# Tuning a minibinder against a Streptomyces AMIN-like domain

The target is an AMIN-like domain-containing (lipo)protein from Streptomyces, possibly a single domain of it.

Target sequence: MTGSLTDVRTGRHACYDRMVFDIPGMTTDDPALYWVQYVPGFAHPPSQTGIPVDGGAVIEIEFTAPVDDSQYPVRLADPLPGLDFSGYQTFRDAKFGGYYYGGTHIGLGVRAKLPFRVLVLPDRLVVDVAHSW

Starting minibinder, 78 residues: MKQIVSKGKSKEEALNKLVEKLKKKGYSEEVISSVIDSVNSLPAGMAVQKGQIVLEDEKGRYKIAYIPEPTEEELEEV

The predicted pose of the binder on its target:
């Protein structure tokens, strides 16, 4: 896997909120590896220092594509650039957790512990979080 | 997003209920076996890439969701 993250986009849908990680050059045959799970709290892996993430629950999203800083400038513990969750039913917050151990770390704050899915598509990784059980 | 949900006092109880729902809805033995394997291998709060989630709440109760393959319309959304 050789692609890099160049943008994060979100959208509101009738049954879920969607987060899209653009990774140009990623294919379904040789995708980024990823790990997505609810965690009790979000932190930088090396220091274990907590990163506040607004919401009733936090999903840690990790994947093996590094961030392309020239196209998507991120700063540790800061909100992801370009996102506004006003009007979203489920998404509340998104924080950058750094790039460590071959993985980019994102903390996604959501209203409550809700079902989610991960889709691997050409050039992008998608996380959908349902509005309800 | 279509989802099939079960609840139980234990992971095993919630899984058994989910399997019965999947059988009633006509899912294949292959799908049901895959769901069983996935749920049994997951820690609470983790999802498989194909949409099974096991959650344990603060009182030790379990919820499991099976999320079928996305529709082509869902794959084309932005």
């Amino acid at each position: 896997m050789t692609g890099s993250l160049t943008d994060v986009r979100t959208g509101r849908h009738a049954c879920y909120d969607r987060m899209v990680f653009d990774i140009p050059g990623m294919t379904t045959d040789d995708p980024a590896l990823y790990w997505v799970q609810y965690v009790p709290g979000f932190a930088h892996p090396p220091s274990q220092t907590g990163i506040p993430v607004d919401g009733g629950a936090v999903i840690e999203i990790e994947f093996t594509a590094p961030v392309d800083d020239s196209q998507y400038p991120v700063r540790l513990a800061d909100p992801l650039p370009g996102l506004d969750f006003s009007g979203y039913q489920t998404f509340r917050d998104a924080k950058f957790g750094g790039y460590y151990y071959g993985g980019t770390h994102i903390g996604l704050g959501v209203r409550a512990k809700l079902p989610f899915r991960v889709l691997v598509l050409p050039d992008r990784l998608v996380v959908d979080v349902a509005h309800s059980w | 997003m279509k989802q099939i949900v079960s609840k139980g006092k234990s992971k095993e109880e919630a899984l058994n209920k989910l399997v019965e729902k999947l059988k009633k809805k006509g899912y294949s033995e292959e799908v049901i076996s895959s769901v069983i394997d996935s749920v049994n291998s997951l820690p609470a709060g983790m999802a498989v890439q194909k949409g099974q989630i096991v959650l344990e709440d603060e009182k030790g109760r379990y919820k499991i969701a099976y999320i079928p393959e996305p529709t082509e319309e869902e794959l084309e959304e932005v």

The binder's strands lie against the target's Pro115, Phe116 and Trp133. Its C-terminal helix and tail reach target His13, Tyr16, Arg18 and Arg117.

All structures and binding effects here are computed, not measured. Each mutant carries swaps in the binder and is compared with the baseline, the best design so far.

## Q3M + E56V

Q: What does Q3M + E56V do to the starting design?

A: It outperforms the start in silico and becomes the baseline. Met3 gives up glutamine's hydrogen bond to the target's Ser132 backbone, keeps Pro115, and adds Ala130 and Trp133. Val56 rests against target Lys113 and Trp133, where glutamate only grazed the lysine. Nonpolar cover for the tryptophan plausibly helps, though neighboring contacts also shift and neither swap is isolated.

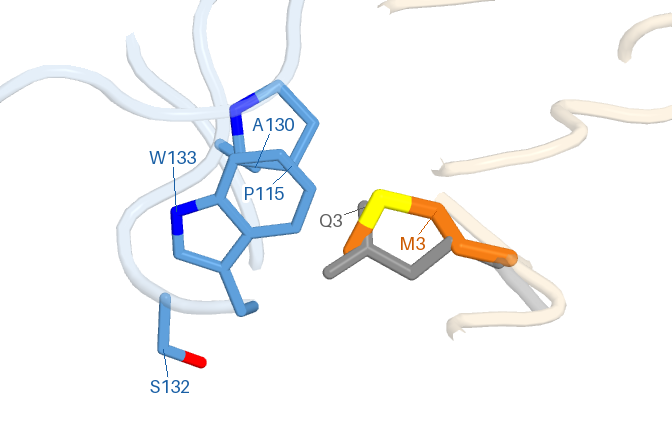
Q3M (old side chain gray, new orange) with target Pro115, Ala130, Ser132 and Trp133 (blue). Only one of the repeated predictions is pictured each time, with dashes for its possible hydrogen bonds; some don't hold up in repeat predictions, and the text doesn't count them.

## K63R

Q: How does K63R, on the fourth strand, compare?

A: Computed binding is about the same, so Lys63 stays. Both long, positive side chains lie against target Trp133.

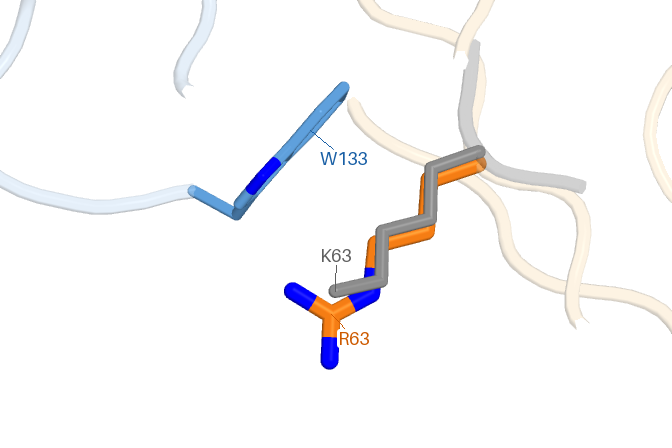
K63R with target Trp133.

## D57R

Q: What follows from reversing a third-strand charge with D57R?

A: The mutant comes out behind in the prediction and is dropped. Aspartate skims target Lys113, while arginine finds no steady partner. Losing a negative charge near that lysine may be the cost.

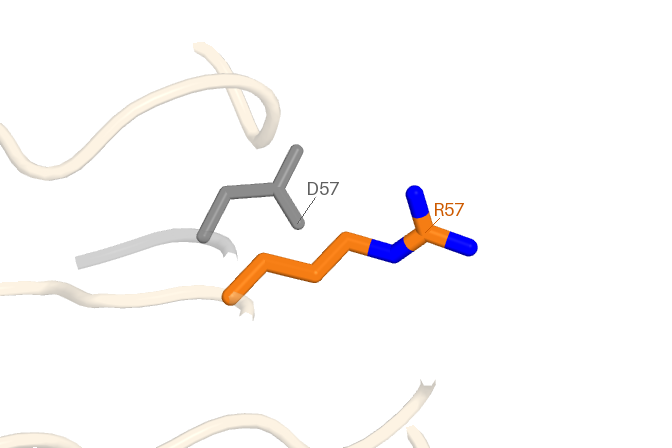
D57R, with no target residue near enough to draw.

## M1L + Q49A + A65K + E74F

Q: How does M1L + Q49A + A65K + E74F fare?

A: It underperforms badly in silico and is discarded. The model cannot place it reliably, so its contacts are unknown. In the baseline, Met1 touches target Tyr16, Arg117 and Ala130, Ala65 sits against Pro115 and Trp133, and Glu74 forms a salt bridge with Arg117; Gln49 is peripheral. Crowding at position 65 or the missing salt bridge could be responsible.

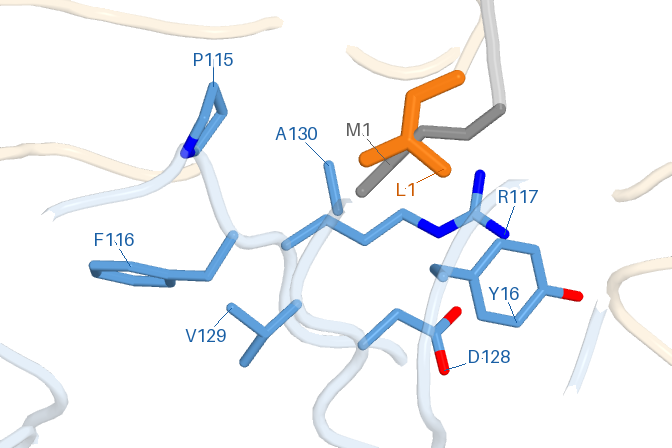
M1L with target Tyr16, Pro115, Phe116, Arg117 and Ala130 among the residues drawn.

## E77L

Q: What does E77L do in the tail?

A: Predicted affinity is essentially unchanged, and Glu77 remains. Leucine only brushes target His13 and Arg18, giving up hydrogen bonds to Tyr16 and Arg18. Those bonds therefore seem dispensable.

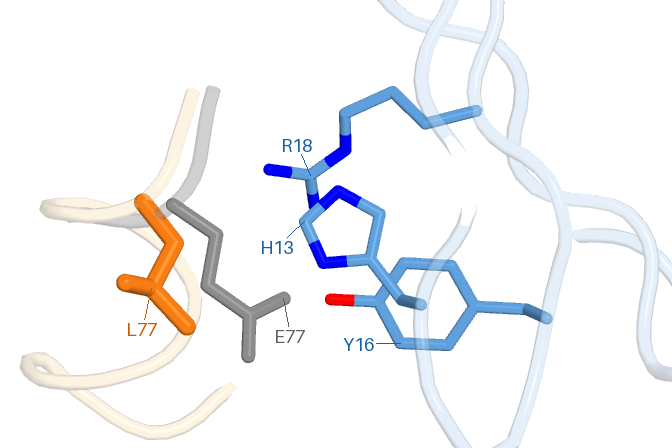
E77L with target His13, Tyr16 and Arg18.

## V48L + I67F

Q: What comes of enlarging side chains with V48L + I67F?

A: The prediction is a draw, and the baseline stands. Phe67 keeps isoleucine's contact with target Arg117 and adds Pro115 and Phe116. However, binder Ala65 loses Pro115, and Leu48 lacks valine's faint touch on Phe116, so gains and losses may cancel.

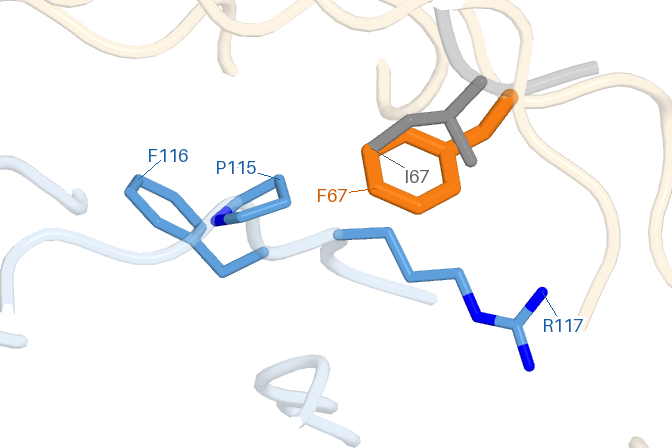
I67F with target Pro115, Phe116 and Arg117.

## Q49R + K63L + I67V + E74K

Q: Where does Q49R + K63L + I67V + E74K land?

A: Computed binding goes down, so the swaps are set aside. Leu63 and Val67 retain target Trp133 and Arg117 respectively, while Arg49 has no steady partner. Lys74 loses the salt bridge to Arg117 and the backbone hydrogen bond to Arg18. A positive charge near these arginines is a likely, though unisolated, cause.

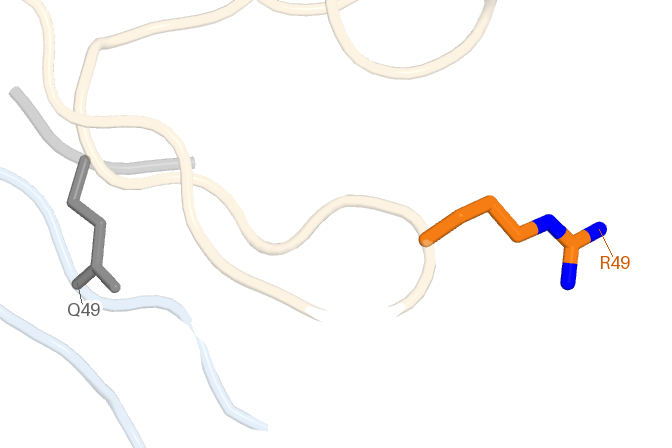
Q49R, with the old binder overlaid on the new pose and no target residue near enough to draw.

## M46N + A47G + Q49S + D57R

Q: What is the effect of M46N + A47G + Q49S + D57R?

A: This mutant comes out ahead in the prediction and is the new baseline. Where methionine had no steady partner, loop residue Asn46 meets target Tyr38 and Pro40 and makes a backbone hydrogen bond to Lys113. Gly47 trades alanine's packing against Tyr38 for a backbone-to-backbone hydrogen bond, and Ser49 settles against Phe116. Arg57 only grazes Lys113. Since D57R alone fared worse, the other swaps probably supply the gain.

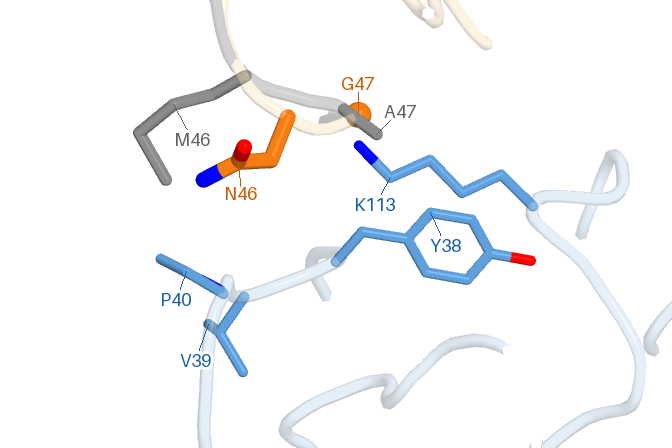
M46N + A47G with target Tyr38, Val39, Pro40 and Lys113.

## M3L + G47V + V48N + V56R

Q: How does M3L + G47V + V48N + V56R perform?

A: It is expected to reduce affinity and is not kept. Val47 loses the bond to target Tyr38, and binder Asn46 loses its hold too. Arg56 retains only Trp133, Leu3 lets go of Ala130, and Asn48 has no steady contact. The loop's detachment may matter most.

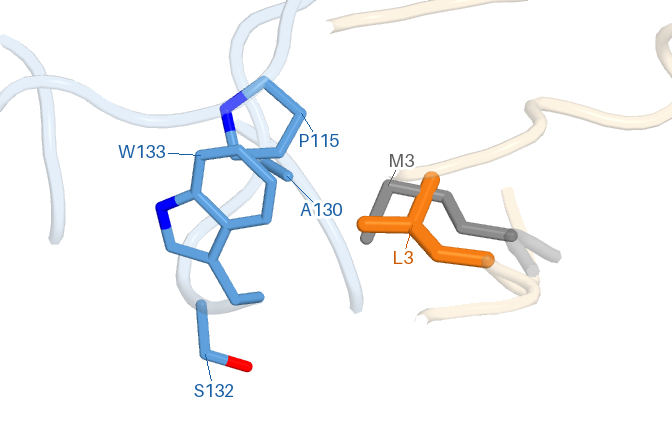
M3L with target Pro115, Ala130, Ser132 and Trp133.

## P68K

Q: What happens with P68K, just past the fourth strand?

A: Computed binding goes up, and Lys68 joins the baseline. Proline had no steady contact, and lysine merely skims target Arg117. Elsewhere, binder Met1 gains Pro115, Glu74 gains Tyr16 and Arg57 forms a backbone hydrogen bond to Lys113, while Met3 loses Ala130. Removing proline's backbone constraint may let the binder settle differently.

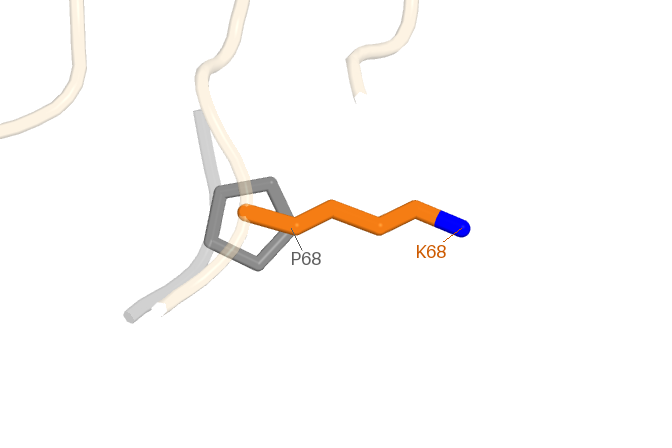
P68K, with no target residue near enough to draw.

## M3Y + S49N + K63R + V78L

Q: How does M3Y + S49N + K63R + V78L compare?

A: It underperforms in silico, leaving the baseline in place. Tyr3 adds target Ala130 and a hydrogen bond to the Ser132 backbone, and Arg63 keeps Trp133. But Asn49 leaves Phe116, and Leu78 trades a backbone bond to His13 for contact with Arg18 and Val20. Binder Arg57 and Leu75 also lose backbone bonds. The losses apparently outweigh the gains.

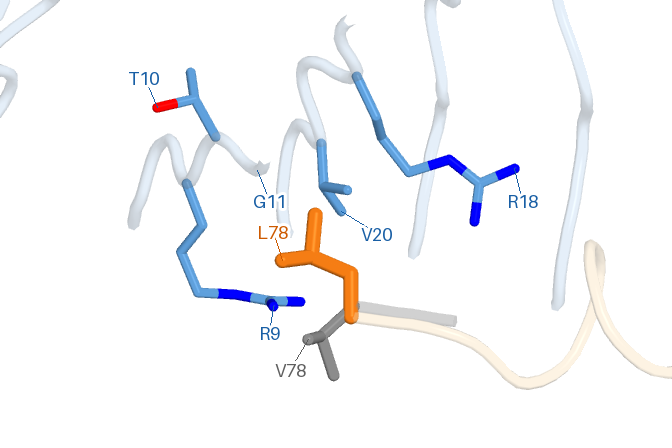
V78L with target Arg9, Thr10, Gly11, Arg18 and Val20.

## V48E

Q: What does a second-strand negative charge, V48E, do?

A: It is expected to enhance affinity and is carried forward. Like valine, glutamate only brushes target Gln37 and Phe116, so the contacts do not explain the gain.

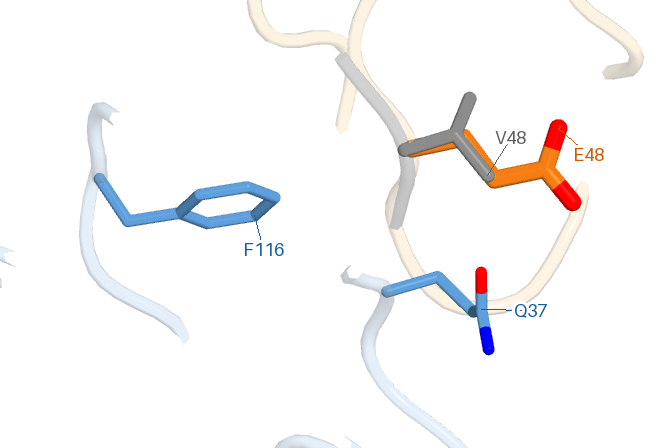
V48E with target Gln37 and Phe116.

## G47A

Q: What does adding a methyl group with G47A change?

A: The mutant falls behind in the prediction, so Gly47 stays. Alanine touches target Tyr38 but loses the backbone hydrogen bond, and binder Asn46 lets go of Val39, Pro40 and Lys113. This echoes the Val47 mutant, suggesting that the loop needs glycine's small size or backbone freedom.

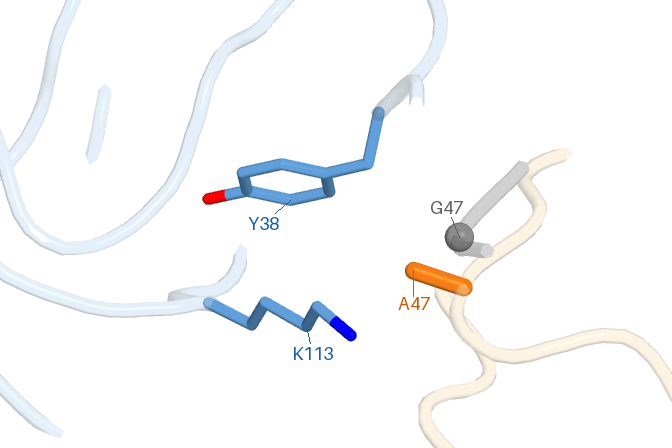
G47A with target Tyr38 and Lys113.

## E77D

Q: What results from the shorter acid in E77D?

A: Computed binding holds level, and the baseline is unchanged. Aspartate hydrogen-bonds to target His13 instead of Tyr16 and Arg18, while binder Val78 takes over Leu75's backbone bond to Arg124. The tail seems to have interchangeable arrangements.

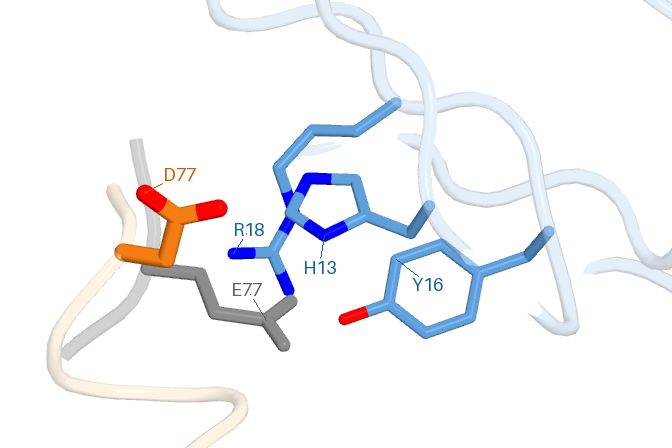
E77D with target His13, Tyr16 and Arg18.

## I64H

Q: How does I64H, on the fourth strand, fare?

A: Computed binding drops sharply, with no reliable placement on the target, and the swap is rejected. Ile64 hardly reaches target Trp133, whereas both its neighbors lie against it. Strand side chains alternate sides, so Ile64 may support the binder's own core, where polar histidine would fit poorly.

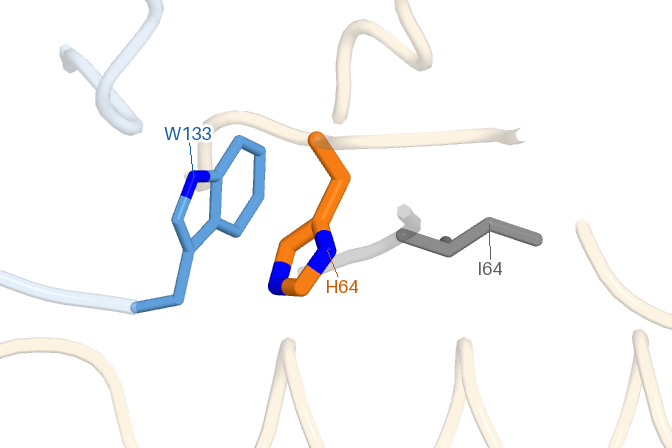
I64H with target Trp133.

## I64F

Q: And what about I64F at the same position?

A: It comes out behind in the prediction, though less severely, and Ile64 remains. Phenylalanine likewise only grazes target Trp133, and binder Asn46 loses Val39. With both rings faring worse, shape probably matters here as well as hydrophobicity.

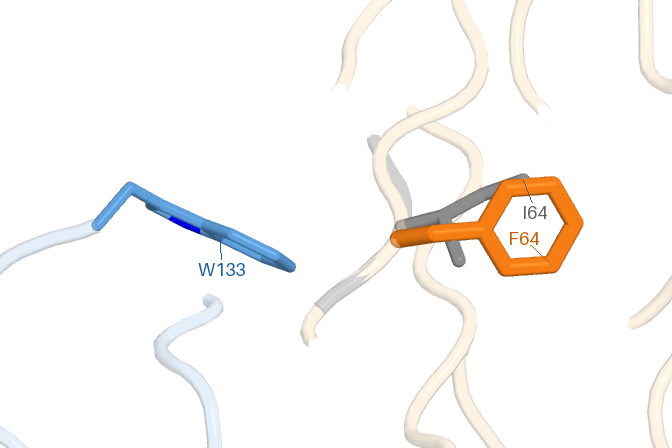
I64F with target Trp133.

## M3L + N46Q + S49Q + V56R

Q: What does M3L + N46Q + S49Q + V56R do?

A: It is expected to reduce affinity greatly and is dropped. Leu3 keeps target Pro115 and Trp133, and Gln49 adds a hydrogen bond to the Phe116 backbone. However, the longer Gln46 loses Tyr38, Val39 and Pro40 and only skims Lys113, while binder Gly47 loses its bond to Tyr38. Arg56 again retains just Trp133. The released loop and a positive charge near Lys113 are both plausible causes.

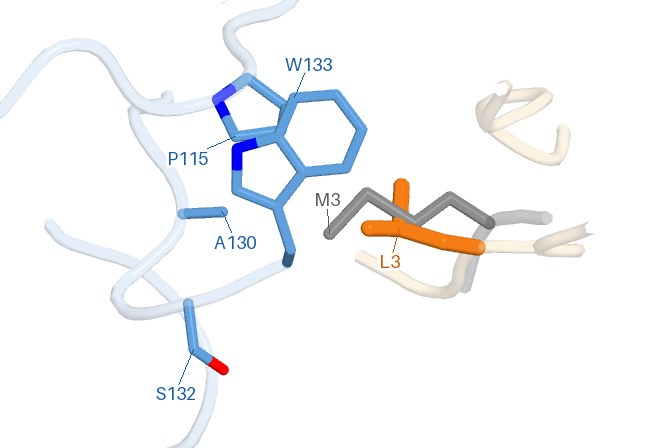
M3L with target Pro115, Ala130, Ser132 and Trp133.

## The resulting design

The best design is the baseline reached with V48E, carrying Q3M + M46N + A47G + V48E + Q49S + E56V + D57R + P68K. It far outperforms the start in silico, with a confidently predicted interface.

Final sequence: MKMIVSKGKSKEEALNKLVEKLKKKGYSEEVISSVIDSVNSLPAGNGESKGQIVLVREKGRYKIAYIKEPTEEELEEV

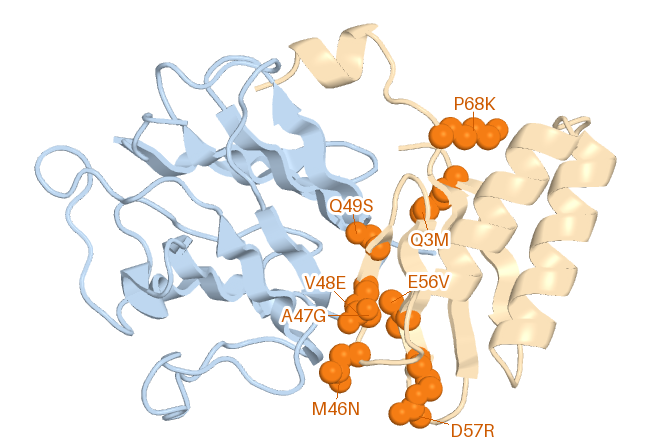
The final complex, with the target pale blue, the binder pale orange and side chains that differ from the start as orange spheres.

## What this target wants

The predictions favor nonpolar cover for the target's Pro115, Phe116 and Trp133, supplied by binder Met1, Met3, Val5, Val54, Val56 and small Ala65. Position 63 accepts lysine or arginine against the tryptophan.

They also favor a close-fitting binder loop, with compact Asn46 and Gly47 holding target Tyr38 through Pro40 and Lys113, and small Ser49 nearby against Phe116. Acidic Glu74 suits the target's Arg117, although it is only changed in combinations. Glu48 and Lys68 each help in the model despite little direct contact, while position 77 is tolerant.

The predictions argue against anything larger than glycine at 47 and against rings in place of Ile64. Less certainly, because the swaps come in groups, they disfavor lengthening Asn46, putting arginine at 56 and removing the acid at 74.